# Side-chain requirements for a minibinder against a Paenibacillus MPN domain

The site on this Paenibacillus MPN domain-containing protein poses a problem of mixed chemistry. A helix with nonpolar and aromatic side chains lies among charged groups, next to a loop carrying tryptophan, histidine and arginine. A binder has to cover the nonpolar surface while accommodating the polar groups around it.

Target sequence: MIRISKQAYREMIAYCIQQQPHEACGFLSGYRGDSSVSDRIDRFIPVSNRSPRPENHFDMDPREVVSVLYQLETSGAILLGIAHSHPQAPPVPSGEDLLTAWHRTATHWIVSLQGSVPLAKVYRYAALDDGTVAWSGIPMIVED

Starting 63-residue binder: MKTVQELLAEFYQELVAAPDNGSPPDVDPEKRYEEIAELASDPGDRRIFLRIARALHELIPPR

Predicted structure:
Amino acid sequence: MIRISKQAYREMIAYCIQQQPHEACGFLSGYRGDSSVSDRIDRFIPVSNRSPRPENHFDMDPREVVSVLYQLETSGAILLGIAHSHPQAPPVPSGEDLLTAWHRTATHWIVSLQGSVPLAKVYRYAALDDGTVAWSGIPMIVED
Amino acid sequence: MKTVQELLAEFYQELVAAPDNGSPPDVDPEKRYEEIAELASDPGDRRIFLRIARALHELIPPR
Repeated sequence: MIRISKQAYREMIAYCIQQQPHEACGFLSGYRGDSSVSDRIDRFIPVSNRSPRPENHFDMDPREVVSVLYQLETSGAILLGIAHSHPQAPPVPSGEDLLTAWHRTATHWIVSLQGSVPLAKVYRYAALDDGTVAWSGIPMIVED
Repeated sequence: MKTVQELLAEFYQELVAAPDNGSPPDVDPEKRYEEIAELASDPGDRRIFLRIARALHELIPPR
């Protein structure tokens, strides 16, 4: 289970909508939980998509990636998620998503805009011994 | 003259853009990130850049 503030959630969704028909991407940051509470995301930080095929691919701008990581280290926040959108596809990882844009410990957020309302799903990825990547869904809670 | 942040971003971009053809890279990426981070003159900045280097390594897909 992972928690996200209403503000960060709404900012993520709004950015995904604004970037259409291109895939949006960015980072979700916050603070680690403890034995009693789960991790909590309180910021969405957009990153420019530099893919040459941005309608169905994303490639985060390397300078912005480093800048965001620097910002997190200096503020004491941690990287908790990597988000991107599927303007014309369901909120399910594509084969390319599993091979190119992942982080071993971060959650992966996919916002689908295919339907009439945005739909976000959260996953963790795990690399298997045979070179494939497994994913599993994670319950999300949006809170104040 | 390029900053440490610019050097880290350039190396990360090179790794992300490199074809995965099964050949080992010319340079151990983790060591190269660390070499770049050590170019920071301030010791506090070096610690930050070393942490960033580890985070960048995590963003590169396995194998």

All structures and binding effects described here are computed, and none is measured. Each design is compared with the working design, the best obtained up to that point. Target residues are labelled as such, and all others belong to the binder.

At the start, binder helices 1 and 3 lie against the target helix spanning P62 to E73. The end of helix 3 and the binder's tail meet the target loop around W102.

## The target helix and the edge of the loop

For Q5E+Y12F+R51S+L59Q, the predicted effect is strongly negative. E5 loses target Y70, F12 moves from target P62 and V65 to W102, and Q59 moves from target H103 to W102. S51 keeps only a hydrogen bond to target E73, where arginine packed and formed a salt bridge. Weaker coverage of the target helix is a plausible cause, but no one substitution can be blamed.

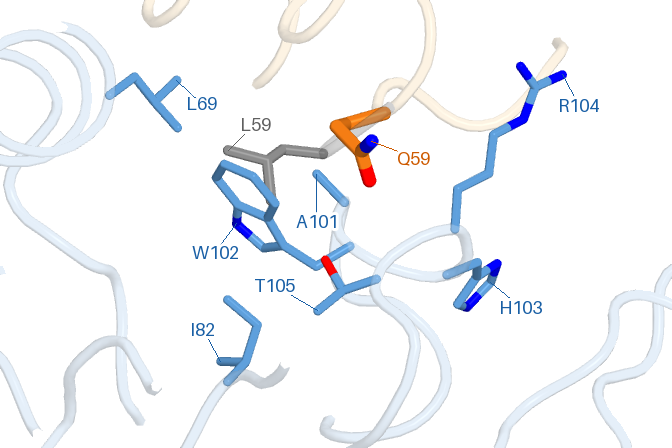
L59Q near target W102 and H103, with the old side chain gray, the new one orange and target residues blue. Dashes in these pictures mark polar contacts in a single prediction; the description keeps to bonds found in a majority of the models.

A55T has a positive predicted effect and enters the working design. Threonine packs on target L69 as alanine did, and nearby E58 gains a hydrogen bond to target H103. The larger side chain may settle this end of helix 3 against the loop.

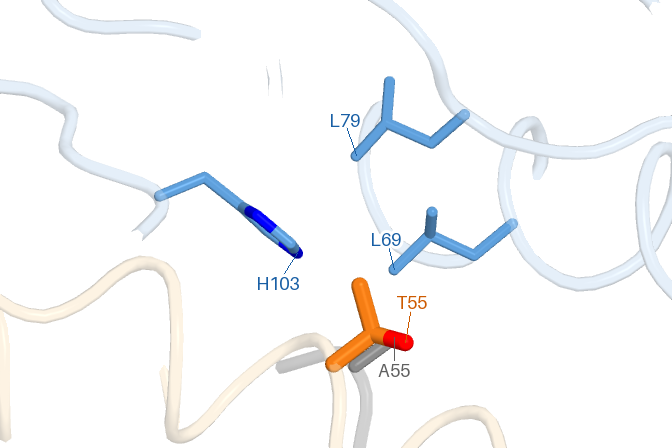
A55T with target L69, L79 and H103.

The prediction for I48F+L56H+P61A is sharply negative, and the model cannot place the binder reliably. Previously, I48 lay on target Y70 and E73, L56 on target V66 and L69, and P61 on target L99 and W102. A polar histidine could be costly among aliphatic groups, although all three patches change together.

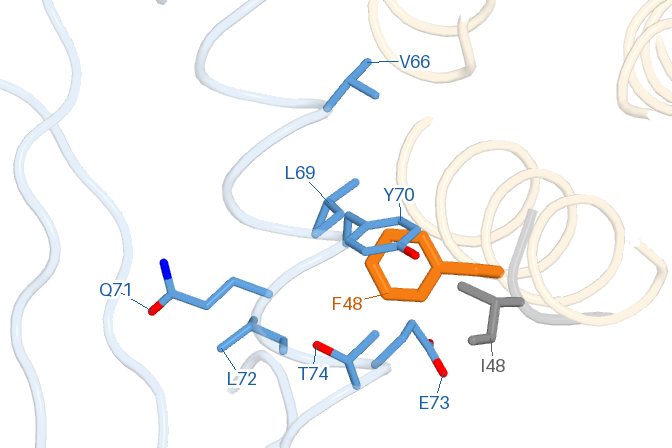
I48F near target Y70 and E73, with the variant laid onto the earlier design's pose.

## Around target P62 and R63

A9V gives a negative predicted effect. Valine retains alanine's contacts with target P62, R63 and V66, but Q5 loses target Y70 and L8 loses target V66. The branched side chain probably holds helix 1 away from a surface that a methyl group can approach closely.

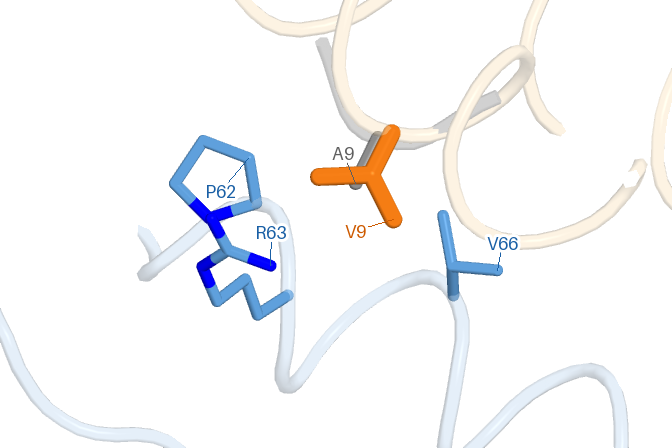
A9V with target P62, R63 and V66.

With A9R+D45A+P62E, the predicted effect is heavily negative and no dependable binding mode emerges. Arginine brings bulk and positive charge to a position facing target R63. The design also replaces D45, which only grazed target Y70, and the binder's own P62, which rested on target W102 and A127. Crowding at position 9 would fit the valine result, but is not isolated here.

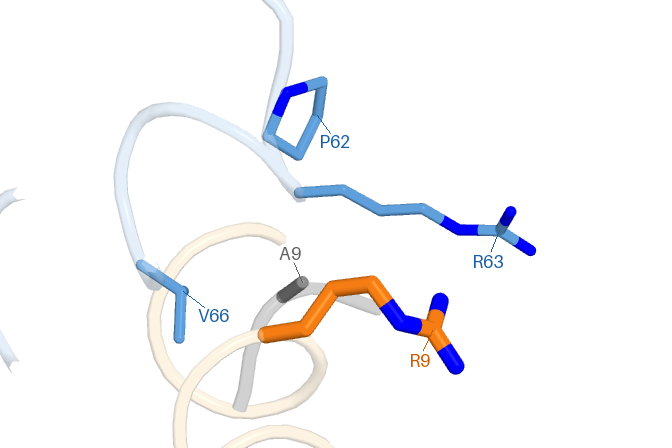
A9R with target P62, R63 and V66.

Q13R is also negative in the prediction. Arginine still packs on target P62 but brings its charge close to target R63, while Y12 loses target V65. Electrostatic repulsion is the likely explanation.

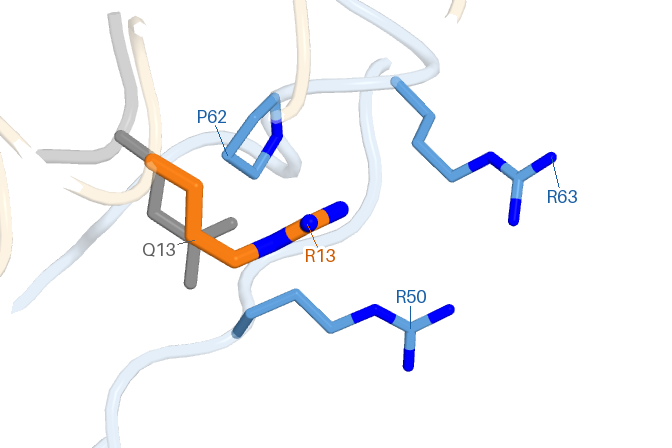
Q13R with target R50, P62 and R63.

The predicted effect of Y12D is large and negative, leaving the binder's placement uncertain. The tyrosine ring had covered target P62 and V65. A short carboxylate offers little nonpolar surface and is expensive to remove from water, so this position appears to need a hydrophobic group.

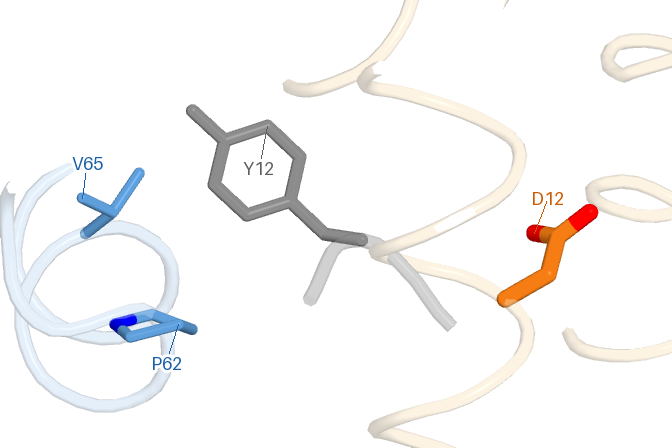
Y12D near target P62 and V65, with the variant laid onto the earlier design's pose.

## Between the target helix and the W102 loop

D45Y+I52L+L56F produces a negative predicted effect. The binder shifts: Y45 packs on target Y70, L52 exchanges target Y70 for W102, and F56 leaves target V66 and L69 for A101. R47 gains a salt bridge to target E73, but Q5 and A9 lose target V66. The new contacts apparently fail to compensate for those surrendered.

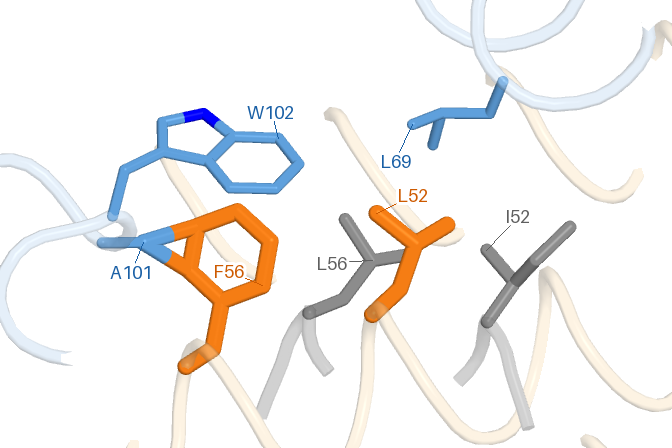
I52L+L56F with target L69, A101 and W102, with the old binder laid onto the new pose.

For Q13E+P19Y+P25G+D45E the predicted effect is positive, and all four substitutions join the working design. E13 keeps target P62 and adds a salt bridge to target R50. Y19 packs on target T100, A101 and H103 and hydrogen-bonds to H103, where proline made no lasting contact. The longer E45 hydrogen-bonds to target Y70, while position 25 stays off the interface.

The binder shifts here too, bringing Y12 to target W102 and V16 to target A101, while Q5 and A9 release target V66. Helix 1 now bridges the target's helix and loop. This may account for the gain, though the individual contributions are unresolved.

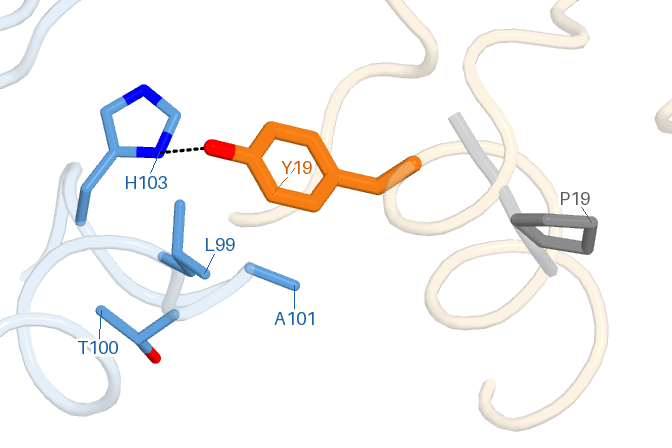
P19Y with target L99, T100, A101 and H103, with the old binder laid onto the new pose.

L8W+Y19E+E45R+L56M has a strongly negative predicted effect, and the model finds no convincing complex. The design removes the ring at the target loop and reverses the charge beside target Y70. It also replaces the leucines on target V66 and L69, the former with a much bulkier tryptophan. Any of these could contribute.

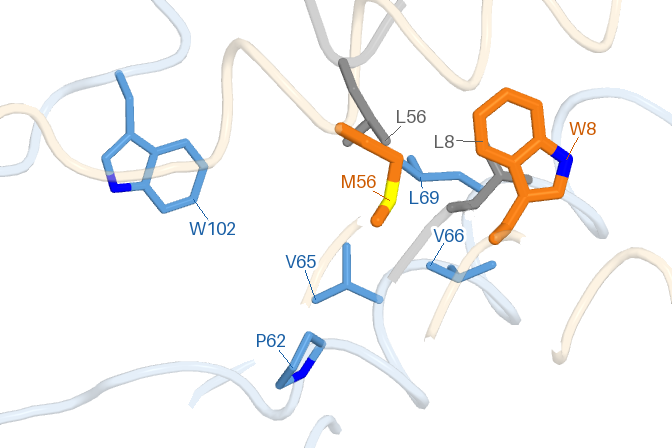
L8W+L56M with target V65, V66, L69 and W102.

The predicted effect of L8F+Y12A+P61S is negative. F8 stays on target V66, but A12 only brushes target P62, giving up the tyrosine's contacts with target V65 and W102. S61 leaves target R104. In the shifted complex, E6 loses its salt bridge to target R63 and D20 approaches the like charge of target D59. An underfilled position 12 is one reasonable reading.

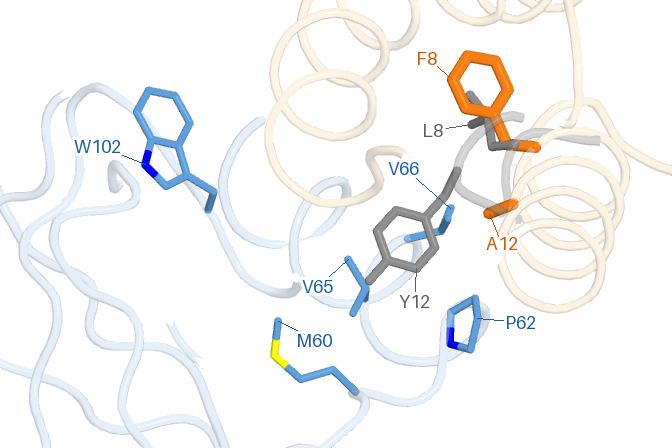
L8F+Y12A with target P62, V65, V66 and W102.

## Target Y70, E73 and the loop around R104

F49Y is neutral in the prediction and is not adopted. Either ring packs on target Y70, and Q5 regains target V66 without appreciable benefit. The added hydroxyl seems to be tolerated.

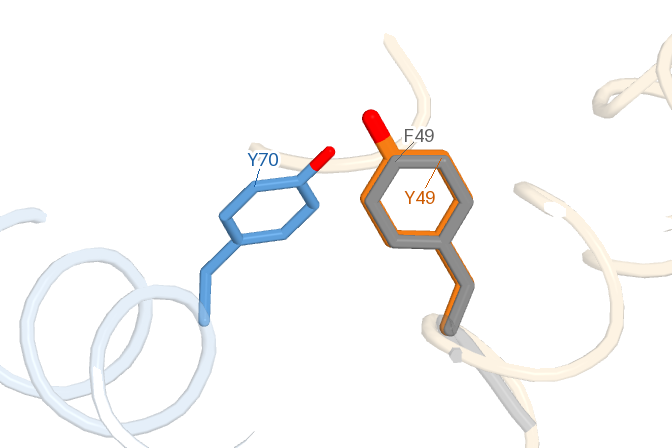
F49Y with target Y70.

E6Y+I48L+F49L+E58F yields a large negative predicted effect. Both new leucines keep their predecessors' partners, including target Y70. However, Y6 trades a salt bridge to target R63 for packing, and F58 loses a backbone hydrogen bond with target R104 while scarcely reaching the loop. Y19 also stops packing on target H103. The lost polar interactions may matter, as may a poorer fit on target Y70.

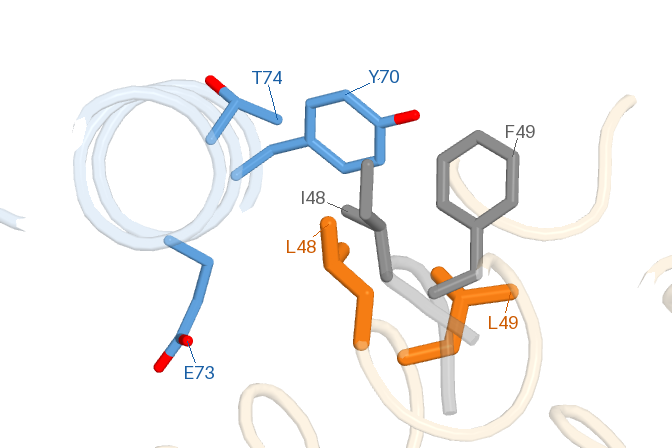
I48L+F49L with target Y70, E73 and T74.

For L56F+E58D+I60E+P61Y, the prediction is negative. F56 extends from target L69 to V65 and V66, but D58 and Y61 lose target R104. E60 gives up isoleucine's packing on target A101 and W102 and only skims target R104. Although L59 and binder P62 find new loop contacts, the altered hold on the loop probably outweighs any benefit from the larger ring.

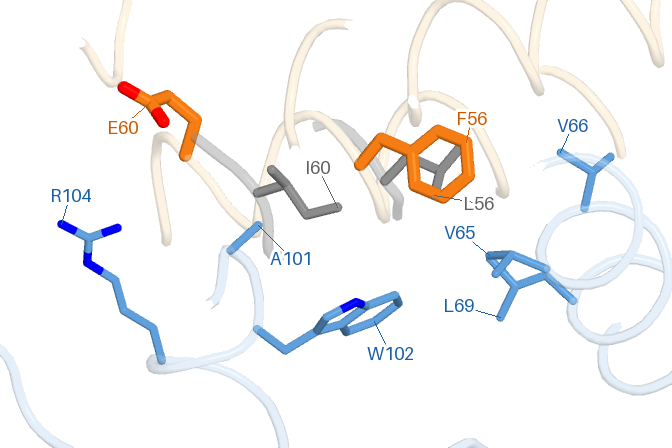
L56F+I60E with target V65, V66, L69, A101, W102 and R104.

E13V+I48V+I52M has a markedly negative predicted effect. V13 keeps target P62 but cannot form the salt bridge to target R50. V48 retains target Y70 and E73, and M52 adds target V66 to L69 and Y70. The binder shifts, pulling Y12 from target W102 and V16 from target A101. Extra packing on the target helix appears insufficient to offset these losses.

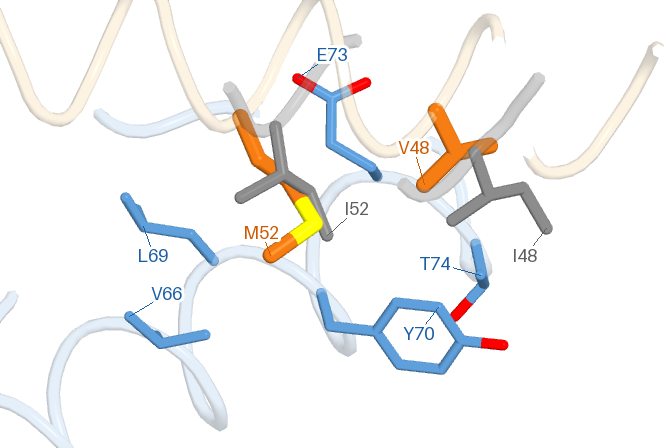
I48V+I52M with target V66, L69, Y70 and E73.

With L8F+R51N+P61E, the predicted effect is again strongly negative. F8 remains on target V66, and N51 hydrogen-bonds to target E73 in place of the salt bridge. E61 hardly reaches target R104 despite its complementary charge, and V16, Y19 and E58 each lose contact with part of the loop. Both designs that replace R51 fare poorly, which suggests a role for its charge without isolating it.

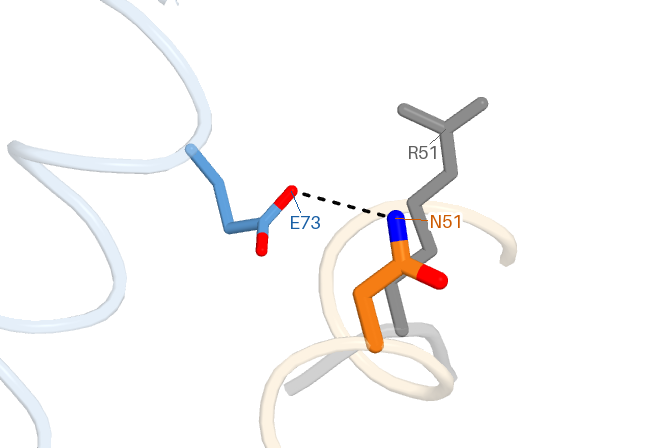
R51N with target E73.

## The loop and the adjoining nonpolar patch

E58S alone has a negative predicted effect. Serine hydrogen-bonds to target H103, replacing the backbone hydrogen bond with target R104. The binder shifts, restoring Q5 to target V66 and Y70 but separating Y12 from target W102 and V16 from target A101. Glutamate may therefore help maintain the orientation in which helix 1 reaches the loop.

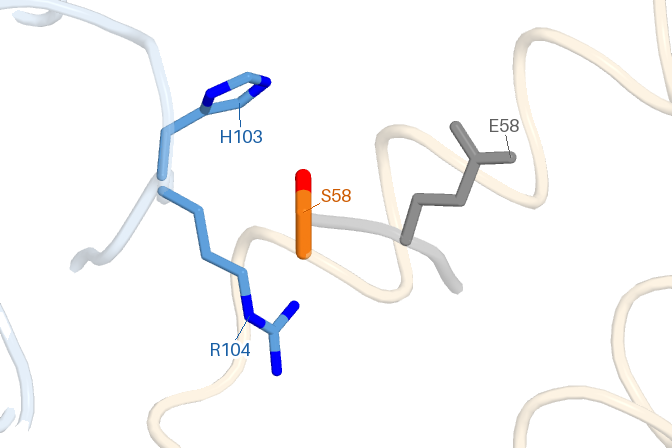
E58S with target H103 and R104.

M1G+Y12L+F49Y has a positive predicted effect and becomes the working design. L12 preserves packing on target P62, V65 and W102, though the hydrogen bond to W102 is lost. Y49 stays on target Y70, E45 now packs there too, and Q5 regains target V66. Position 1 makes no lasting contact with either side chain. Since F49Y alone was neutral, a better fit of leucine is the likeliest explanation, but Y12L is never tested by itself.

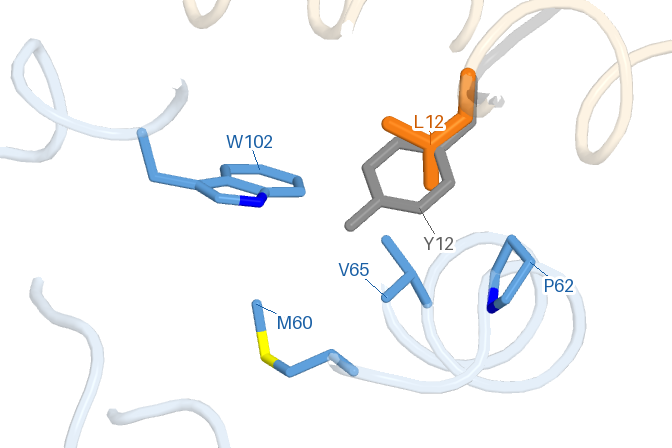
Y12L with target M60, P62, V65 and W102.

## The resulting complex

The best design overall carries M1G+Y12L+Q13E+P19Y+P25G+D45E+F49Y+A55T. Its predicted binding is far better than that of the starting binder, and its interface is modelled with confidence.

Final binder sequence: GKTVQELLAEFLEELVAAYDNGSPGDVDPEKRYEEIAELASDPGERRIYLRIARTLHELIPPR

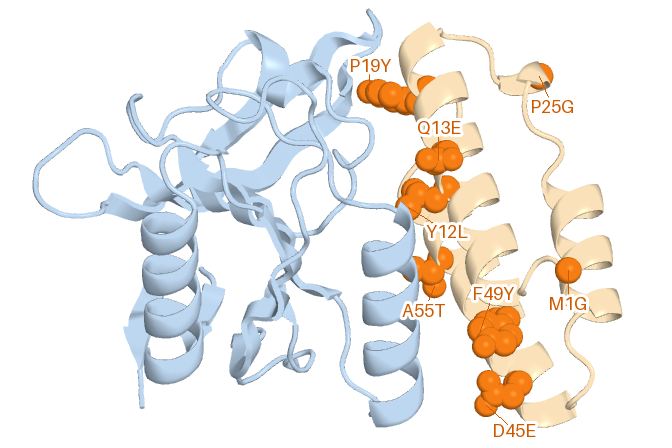
The whole final complex, with the target pale blue, the binder pale orange and side chains that differ from the start as orange spheres.

## What the target favors

The predictions favor a binder that covers the target helix and the W102 loop together. On helix 1, this means a small A9 against target P62 and R63, and a sizeable hydrophobic group such as L12 among target P62, V65 and W102. L8 covers target V66, an acidic E13 pairs with target R50, and V16 and the aromatic Y19 extend onto the loop.

On helix 3, aliphatic I48, I52 and L56 cover target L69 and Y70, joined by either phenylalanine or tyrosine at position 49. E45 and R51 supply polar partners for target Y70 and E73. Threonine is preferred to alanine at position 55, and E58 and the nonpolar L59, I60 and P61 hold the loop. Many of these preferences rest on combined substitutions and remain tentative.

The clearest features to avoid are added bulk at position 9, a carboxylate at 12, a positive charge at 13 and a short serine at 58. More generally, the predictions disfavor extra packing on the target helix when it comes at the expense of the loop contacts or salt bridges.